Mutational analysis of a minibinder against a Marinobacter lysis protein

Target, lysis protein from Marinobacter: MKTLLIALLAGAALLGGYHYLAVERQAAWQQGYGEAEARGEAKLETMRREHAEQLLAQANAYEVEQARKQRRAQMIEQSYLATRRKLQSRISDLEDALDEAYTDHYRTGPGKAPQPVPECVFTVGWLRDYNAALGGVRARAARAGQPDAAPWPAPGVAAEFDNSNVSQRDLLRHAQRYGRWCQANTKQLTALIEVLNPDEMQP

Starting binder: MSLKNLSSEAKRALAALLRVNQRQPEFYYSQFSDGSDSDSDSDSESESEEIEEELDEENIEAFRVVIQLLVQDQP

In silico complex, binder last:
């Protein structure tokens, strides 16, 4: 009787002990797997955060560099526009000075009183030749006797002797506009060279 | 920076600026012209001044585009 009870108690203790150890092994395995997964997820999250920080830093550096380039372009444009306004003002002042210095009097010799300047007549042929000398395409074509030269008459055509009704003042005003155009192009060329080769323009 | 390293867009912008800059002020009398020269549409002083203002604005814009592209191409 007592040996059977002892055997049953020993068997129950062994089954209980086996069940306890099996539960402990599965819990340890699940804990080990859970810790490895947590470390892997933490490493992944750290790498994602570091990558996002790198992308943000690159975007900020790009934005700063674009702002710098934009400011430089704006400075060059504003410098050109300021120079252009100054040039236009100086040319306007010269136009006014020429209007005043378009004198209606001159001396025929030393010690003589000033006399009125005679009126100049500029023919249509003269004005054609003036434009041709400045590189006017139609005027040059007319002087060469080519057909697509309107409105300029060819040399030897009666219309070339007509009064153009252009004054000396009109020619001076045109010379100032032409000079302004030349000076503006020169200032643009200077600015372009400065952009391309900044060290060559200044020490 | 070398002219050899300009982008195609920058080269096209420079060509456009050169075309605008080749439009010199022509001296034109309008009294006897009924049909304008196709190389010049400046037939009157009022119309000439308006056309010159449009060309000036076109020149400023073309220059602005070139400067922006050239500055963008710099390191």
């Amino acid at each position: 009787m007592k040996t059977l009870l002892i055997a049953l108690l020993a068997g129950a203790a062994l089954l209980g002990g086996y069940h306890y150890l099996a539960v402990e092994r599965q819990a340890a395995w699940q804990q080990g797997y859970g810790e490895a997964e947590a470390r892997g997820e933490a490493k992944l999250e750290t790498m994602r955060r570091e990558h996002a920080e790198q992308l943000l830093a690159q975007a900020n550096a790009y934005e700063v560099e674009q702002a710098r380039k934009q400011r430089r372009a704006q400075m060059i444009e504003q410098s050109y526009l300021a120079t252009r306004r100054k040039l236009q003002s100086r040319i306007s002042d010269l136009e006014d000075a020429l209007d005043e210095a378009y004198t209606d009097h001159y001396r025929t010799g030393p010690g003589k009183a000033p006399q009125p300047v005679p009126e100049c007549v500029f023919t249509v042929g003269w004005l054609r030749d003036y434009n041709a000398a400045l590189g006017g395409v139609r005027a040059r074509a007319a002087r060469a006797g080519q057909p697509d030269a309107a409105p300029w008459p060819a040399p030897g055509v009666a219309a070339e002797f007509d009064n153009s009704n252009v004054s000396q003042r009109d020619l001076l005003r045109h010379a100032q506009r032409y000079g302004r155009w030349c000076q503006a192009n020169t200032k643009q060329l200077t600015a372009l060279i400065e952009v391309l080769n900044p060290d060559e323009m200044q020490p | 920076m070398s002219l050899k390293n300009l982008s195609s867009e920058a080269k096209r912008a420079l060509a456009a600026l050169l075309r605008v800059n080749q439009r010199q002020p022509e001296f034109y009398y309008s009294q006897f012209s009924d049909g304008s020269d196709s190389d010049s549409d400046s037939d009157s002083e009022s119309e000439s001044e308006e056309i010159e203002e449009e060309l000036d604005e076109e020149n400023i814009e073309a220059f602005r585009v070139v400067i922006q592209l050239l500055v963008q191409d710099q390191p």

All structures and binding effects described here were computed, and none was measured experimentally.

Mutant 1. F27Y and F63V were introduced into the starting binder. F27 had contacted target L127, Y130, V166, D170, L171 and H174, with a backbone hydrogen bond to N131; F63 had rested on target Y80, Q188, A191 and L192. The mutant was predicted to be a far weaker binder than the start. It could not be placed reliably on the target. A hydroxyl in a largely nonpolar site, the lost ring at 63, or both may have been responsible.

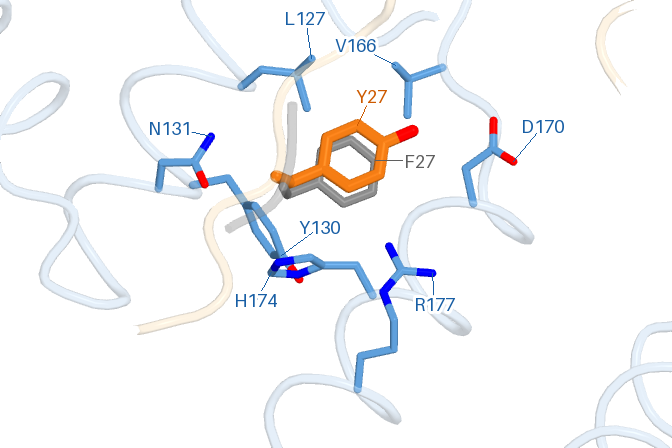
Binder F27Y (old side chain gray, new orange) among target residues (blue) including L127, Y130 and H174. Only one of the repeated predictions is pictured each time, with dashes for its possible hydrogen bonds; the text follows the consensus of the predictions, so the two can differ.

Mutant 2. R23F was paired with I67N. In the binder's first helix, R23 had grazed target W181; in its second, I67 had packed against target A73 and I76. The pair greatly weakened predicted binding. No dependable bound structure emerged. Asparagine probably suited the nonpolar patch poorly, although neither mutation was isolated.

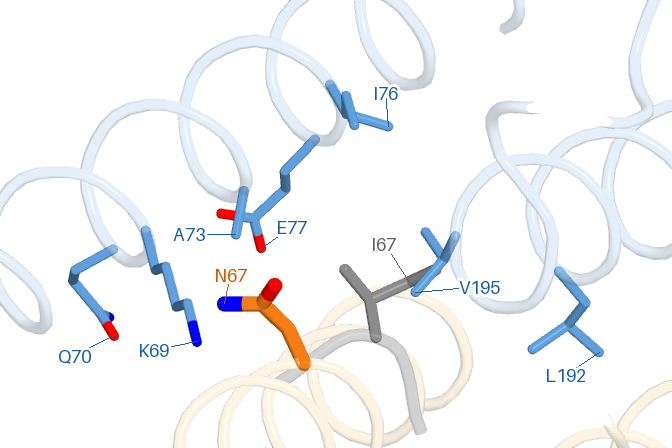
Binder I67N near target A73, I76 and V195.

Mutant 3. R23K altered the same marginal contact with target W181. Carrying it, the binder formed a modelled interaction about as strong as that of the current lead. Lysine kept the charge and likewise only brushed the tryptophan.

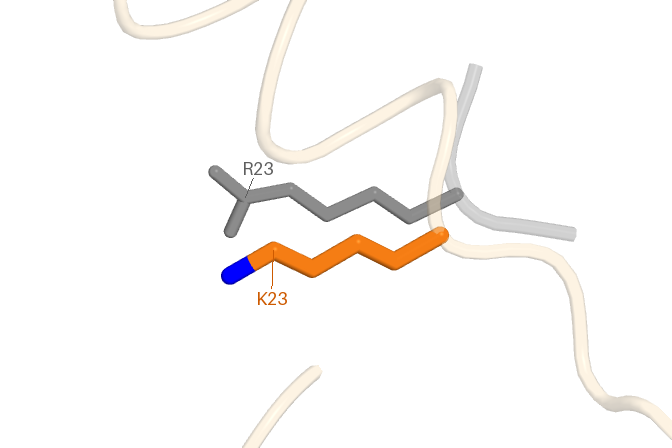
Binder R23K, with no target residue near enough to draw.

Mutant 4. D37E lengthened a binder loop residue that had no persistent target contact. In its presence, predicted binding appeared essentially unaffected. Glutamate also found no steady partner, consistent with a position outside the interface.

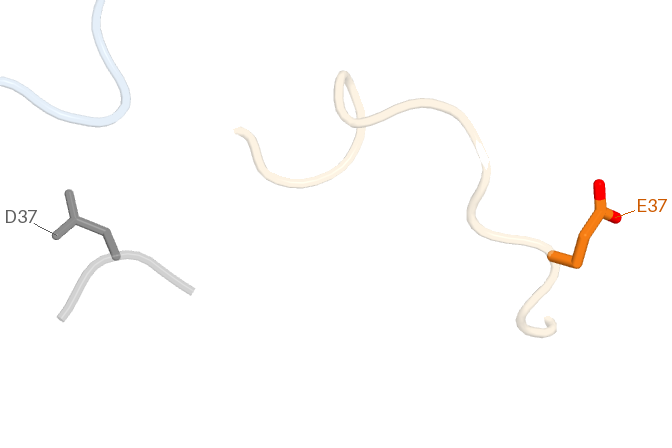
Binder D37E, with the old binder overlaid on the new pose and no target residue close enough to show.

Mutant 5. Q24R replaced a first-helix glutamine that lay against target Y178 and W181 and hydrogen-bonded to Y178 and the L134 backbone. The interaction's computed strength was roughly preserved, and the starting binder remained the lead. Arginine kept the aromatic contacts and bonded to the target G135 backbone, while binder E26 gained a salt bridge with target R140. These exchanges apparently balanced out.

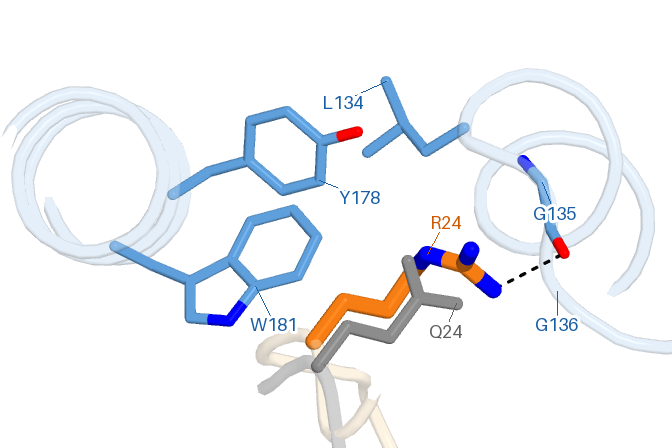
Binder Q24R beside target G135, Y178 and W181.

Mutant 6. R19E and E26D were made in the first helix. R19 had no lasting target contact, and E26 had skimmed target N131, G136, V137 and H174. This mutant was predicted to be the stronger binder and became the current lead. D26 settled against target N131; binder F27 gained target W152 but lost D170, and binder Y29 reached target P153. The shorter acid may have fitted better, but the charge reversal at 19 could also have contributed.

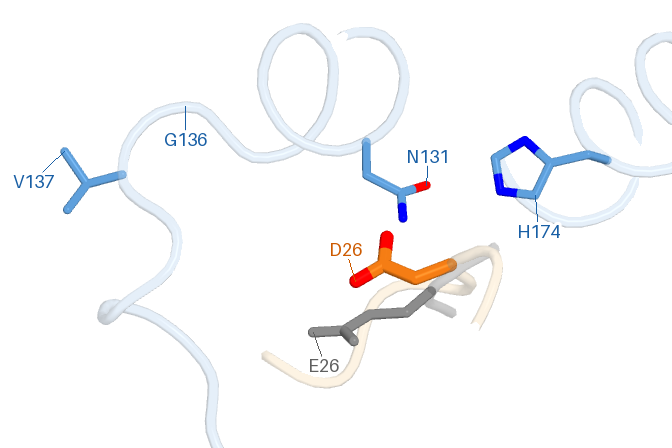
Binder E26D near target N131, G136, V137 and H174.

Mutant 7. Q24E was combined with R64H. In the current lead, Q24 had touched target Y178 and W181, and second-helix R64 had touched target E77. Together the mutations weakened predicted binding. E24 added target V137 and H64 hydrogen-bonded to E77, but binder I67 lost target I76, and binder Q72 lost its backbone bond to target K69. Removing a positive charge beside E77 may have outweighed the gains.

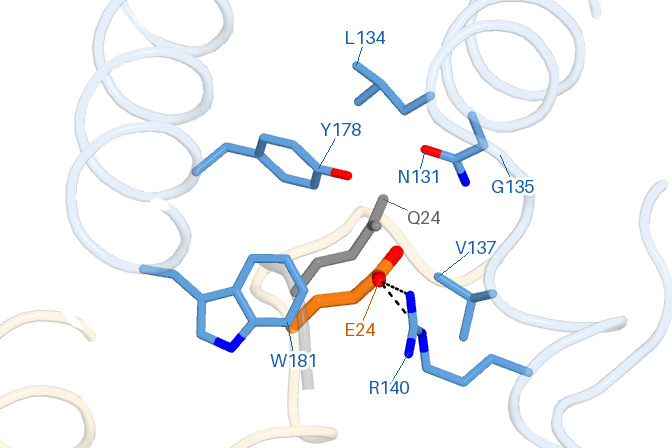
Binder Q24E near target V137, Y178 and W181.

Mutant 8. R64Y and V71A changed the second helix, where R64 had met target E77 and V71 had met target K69 and A73. Carrying both, the binder formed a weaker modelled interaction than the current lead. Y64 still contacted E77, but A71 scarcely reached the target, and binder I67 lost target I76. Reduced nonpolar packing and the lost charge were both plausible causes.

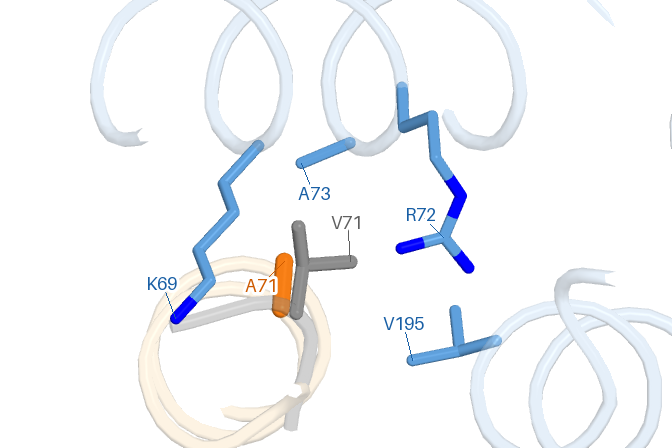
Binder V71A facing target K69, R72, A73 and V195.

Mutant 9. D56Y and Q72D also lay in the second helix. D56 had formed a salt bridge with target R84, and the Q72 backbone had hydrogen-bonded to target K69. In their presence, predicted binding appeared diminished. D72 kept the backbone bond, whereas Y56 merely leaned on R84, pointing to the lost charge pair as a likely cause.

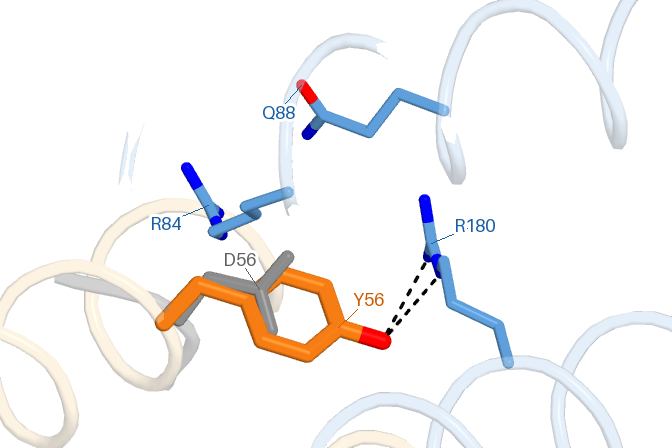
Binder D56Y near target R84, Q88 and R180.

Mutant 10. D56Y alone replaced the salt-bridge partner of target R84. The computed interaction was weakened relative to the current lead. Tyrosine contacted target R84, R180 and W181 and hydrogen-bonded to R180, while binder P25 lost target R177 and Y178. This mutation thus sufficed for a loss, suggesting that added packing could not replace the acid.

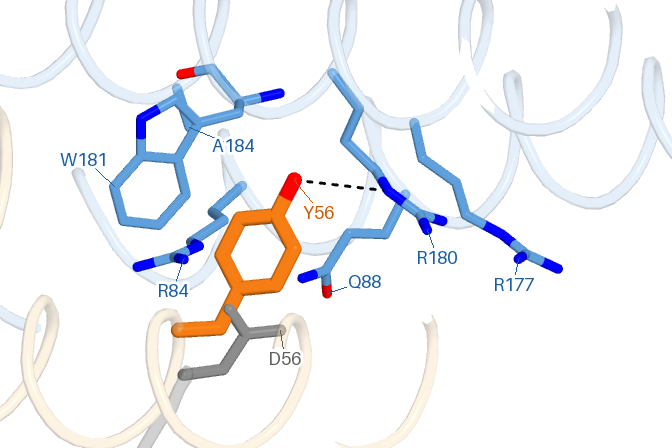
Binder D56Y among target R84, R180 and W181.

Mutant 11. Q24Y and I67F were built into the current lead, in which Q24 had contacted target Y178 and W181, and I67 target A73 and I76. The mutant was predicted to be the weaker binder. Both positions kept their partners and F67 added target E77 and V195, but the binder shifted and its P25 left target R177, Y178 and W181. One or both rings may have been too bulky for the previous fit.

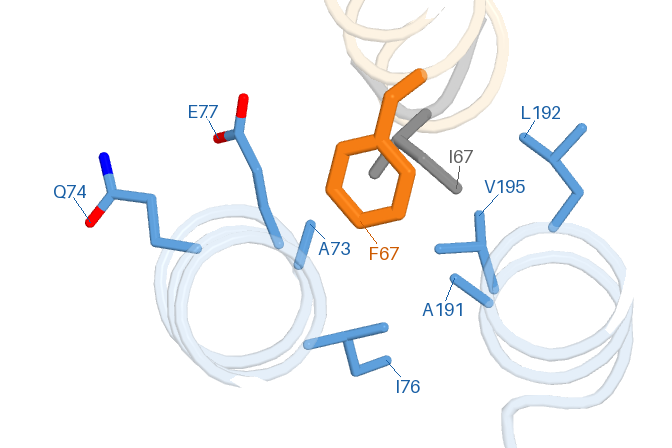
Binder I67F against target A73, I76, E77 and V195.

Mutant 12. S30R accompanied D56N. S30, in the first helix, had no regular target partner, while D56 had paired with target R84. The effect was to weaken predicted binding. R30 remained unengaged, N56 hydrogen-bonded to R84, and binder D41 approached the like-charged target D170. Because asparagine resembles aspartate in shape, the result again suggested a need for charge at 56, although S30R could not be excluded.

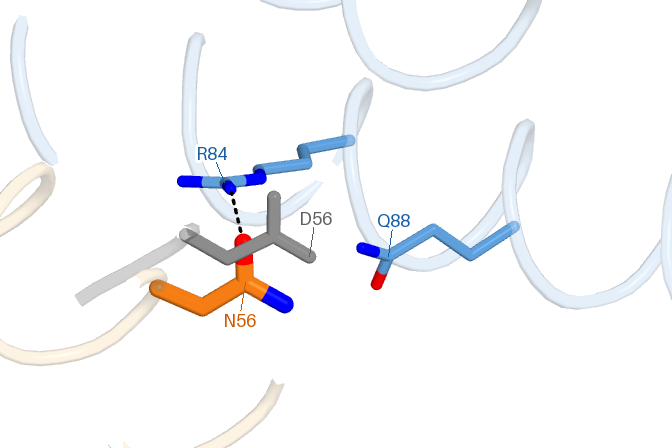
Binder D56N beside target R84 and Q88.

Mutant 13. Q24H and R64Y replaced the glutamine against target Y178 and W181 and the arginine against target E77. With both, the binder's modelled interaction was weaker than that of the current lead. The pose moved: H24 kept only W181, Y64 added a hydrogen bond to target Q70, and backbone bonds from binder N21 and P25 to target N185 and H174 disappeared. The rearrangement was probably costly, but could not be assigned to either mutation.

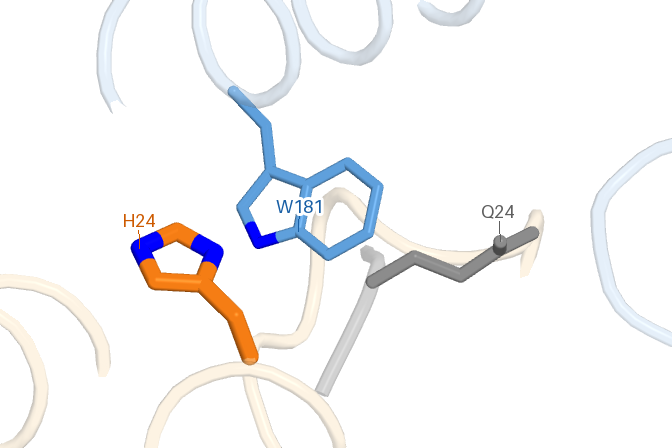
Binder Q24H near target W181, with the old binder superimposed on the new pose.

Mutant 14. P25A replaced a first-helix proline that lay against target R177, Y178 and W181 and made a backbone hydrogen bond to target H174. In its presence, predicted binding appeared enhanced, and the mutation was carried forward. The binder repositioned, with A25 touching only W181, while binder N21 and Q24 formed new side-chain hydrogen bonds to target N185 and W181, respectively. Alanine suits helices better than proline and may have let this segment seat more favorably.

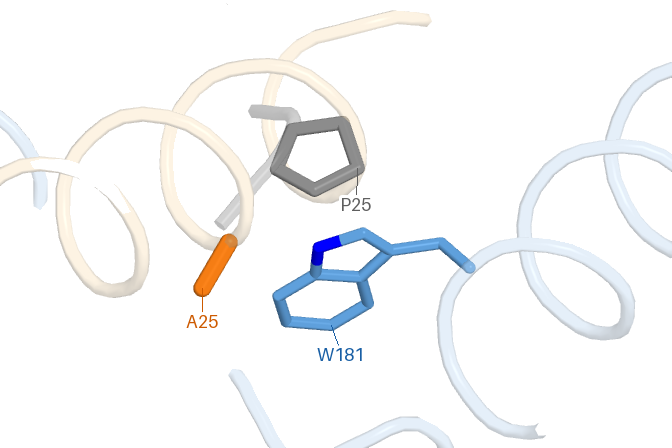
Binder P25A near target W181, with the old binder overlaid on the new pose.

Mutant 15. S33E and D34P changed adjacent loop residues that had only brushed target W152. The computed interaction was strengthened, making this mutant the current lead. Both new residues packed against target P151 and W152; E33 also formed a salt bridge with target R138, and P34 reached target V124. Charge pairing, nonpolar contact and a stiffer loop could each have helped.

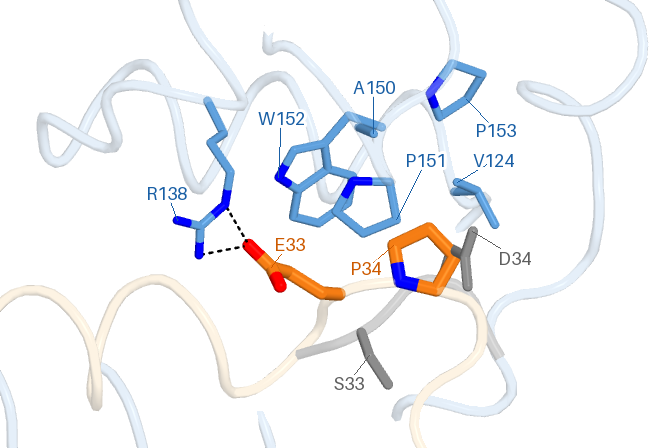
Binder S33E and D34P near target V124, R138, P151 and W152.

Mutant 16. F63R was made in the current lead, replacing the ring that rested on target Y80, Q188, A191 and L192. The mutant was predicted to be a far weaker binder. R63 retained Y80 and Q188 but lost A191 and L192, probably because a charged group was poorly accommodated on this mostly hydrophobic surface.

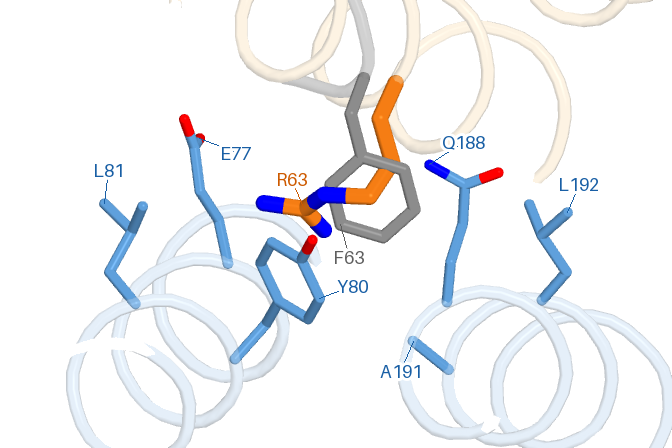
Binder F63R near target Y80, Q188, A191 and L192.

Mutant 17. E33V and P34L altered the loop lying against target P151 and W152, where E33 had paired with target R138 and P34 had touched target V124. The mutations weakened predicted binding. L34 kept the proline's partners, whereas V33 disengaged. The missing salt bridge was the simplest explanation, though greater loop flexibility may have contributed.

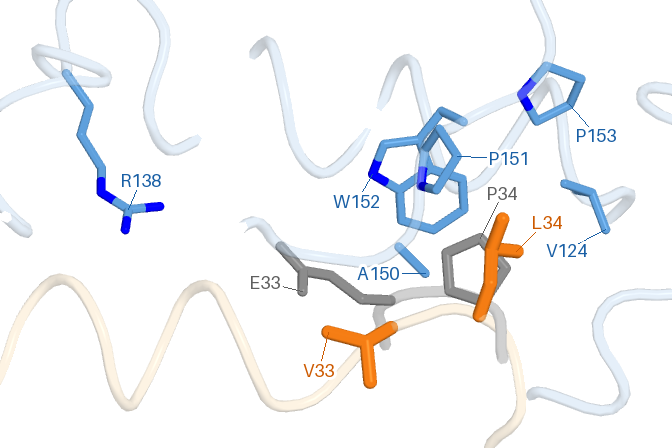
Binder E33V and P34L near target V124, R138, P151 and W152.

Mutant 18. F63V alone changed the side chain facing target Y80, Q188, A191 and L192. Carrying it, the binder formed a weaker modelled interaction than the current lead. Like arginine, valine lost A191 and L192, but at a smaller cost, suggesting that both size and nonpolar character mattered.

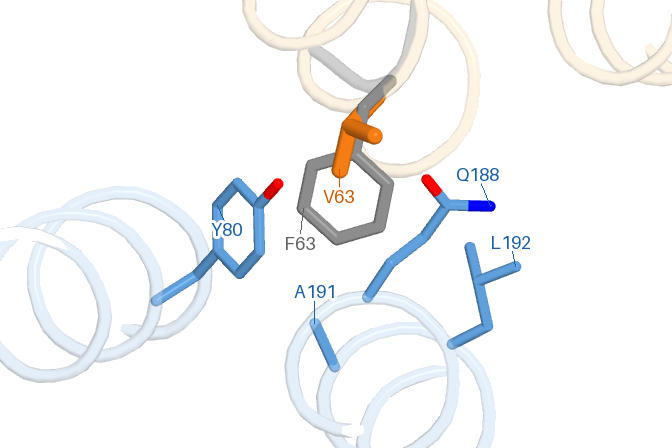
Binder F63V facing target Y80, Q188, A191 and L192.

The best design overall was mutant 15, which carried R19E, P25A, E26D, S33E and D34P. It had a confidently modelled interface and was predicted to bind far more strongly than the starting binder.

Final binder: MSLKNLSSEAKRALAALLEVNQRQADFYYSQFEPGSDSDSDSDSESESEEIEEELDEENIEAFRVVIQLLVQDQP

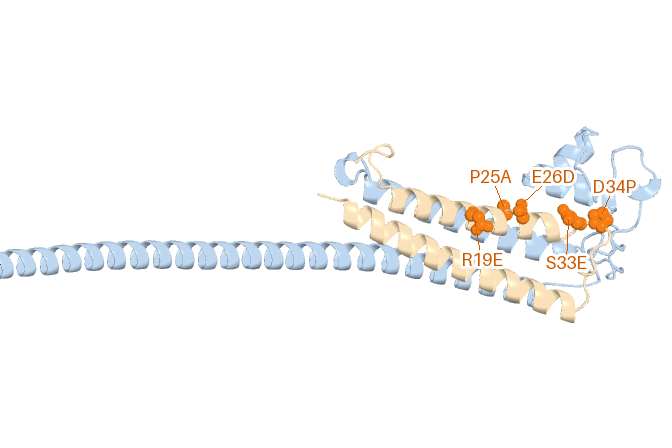
The final complex, with the target pale blue, the binder pale orange and side chains differing from the start as orange spheres.

Along the binder's second helix, the predictions favored a large hydrophobic residue at 63 and an acid at 56 opposite target R84. Paired mutations gave more tentative support to medium-sized aliphatic residues at 67 and 71 and to arginine at 64. In the final model, binder E45, E49 and E52 also complemented the basic patch of target R173, R177 and R180.

In the first helix and following loop, the predictions favored alanine over proline at 25, with binder N21 and Q24 hydrogen-bonding to target N185 and W181. They also favored glutamate at 33 together with proline at 34, near target R138 and W152, and aspartate at 26 together with glutamate at 19. Binder Y28 and Y29 covered the region around target Y178. The site lined by target L127, Y130, V166 and L171 held binder F27 initially and F32 finally, suggesting a preference for a nonpolar ring in either pose.

The clearest changes to avoid were a charged or small residue at binder position 63 and loss of the acid at 56. Less certainly, the predictions disfavored polar or bulkier residues at 67, alanine at 71, rings at 24 or 64, and removal of the acid at 33.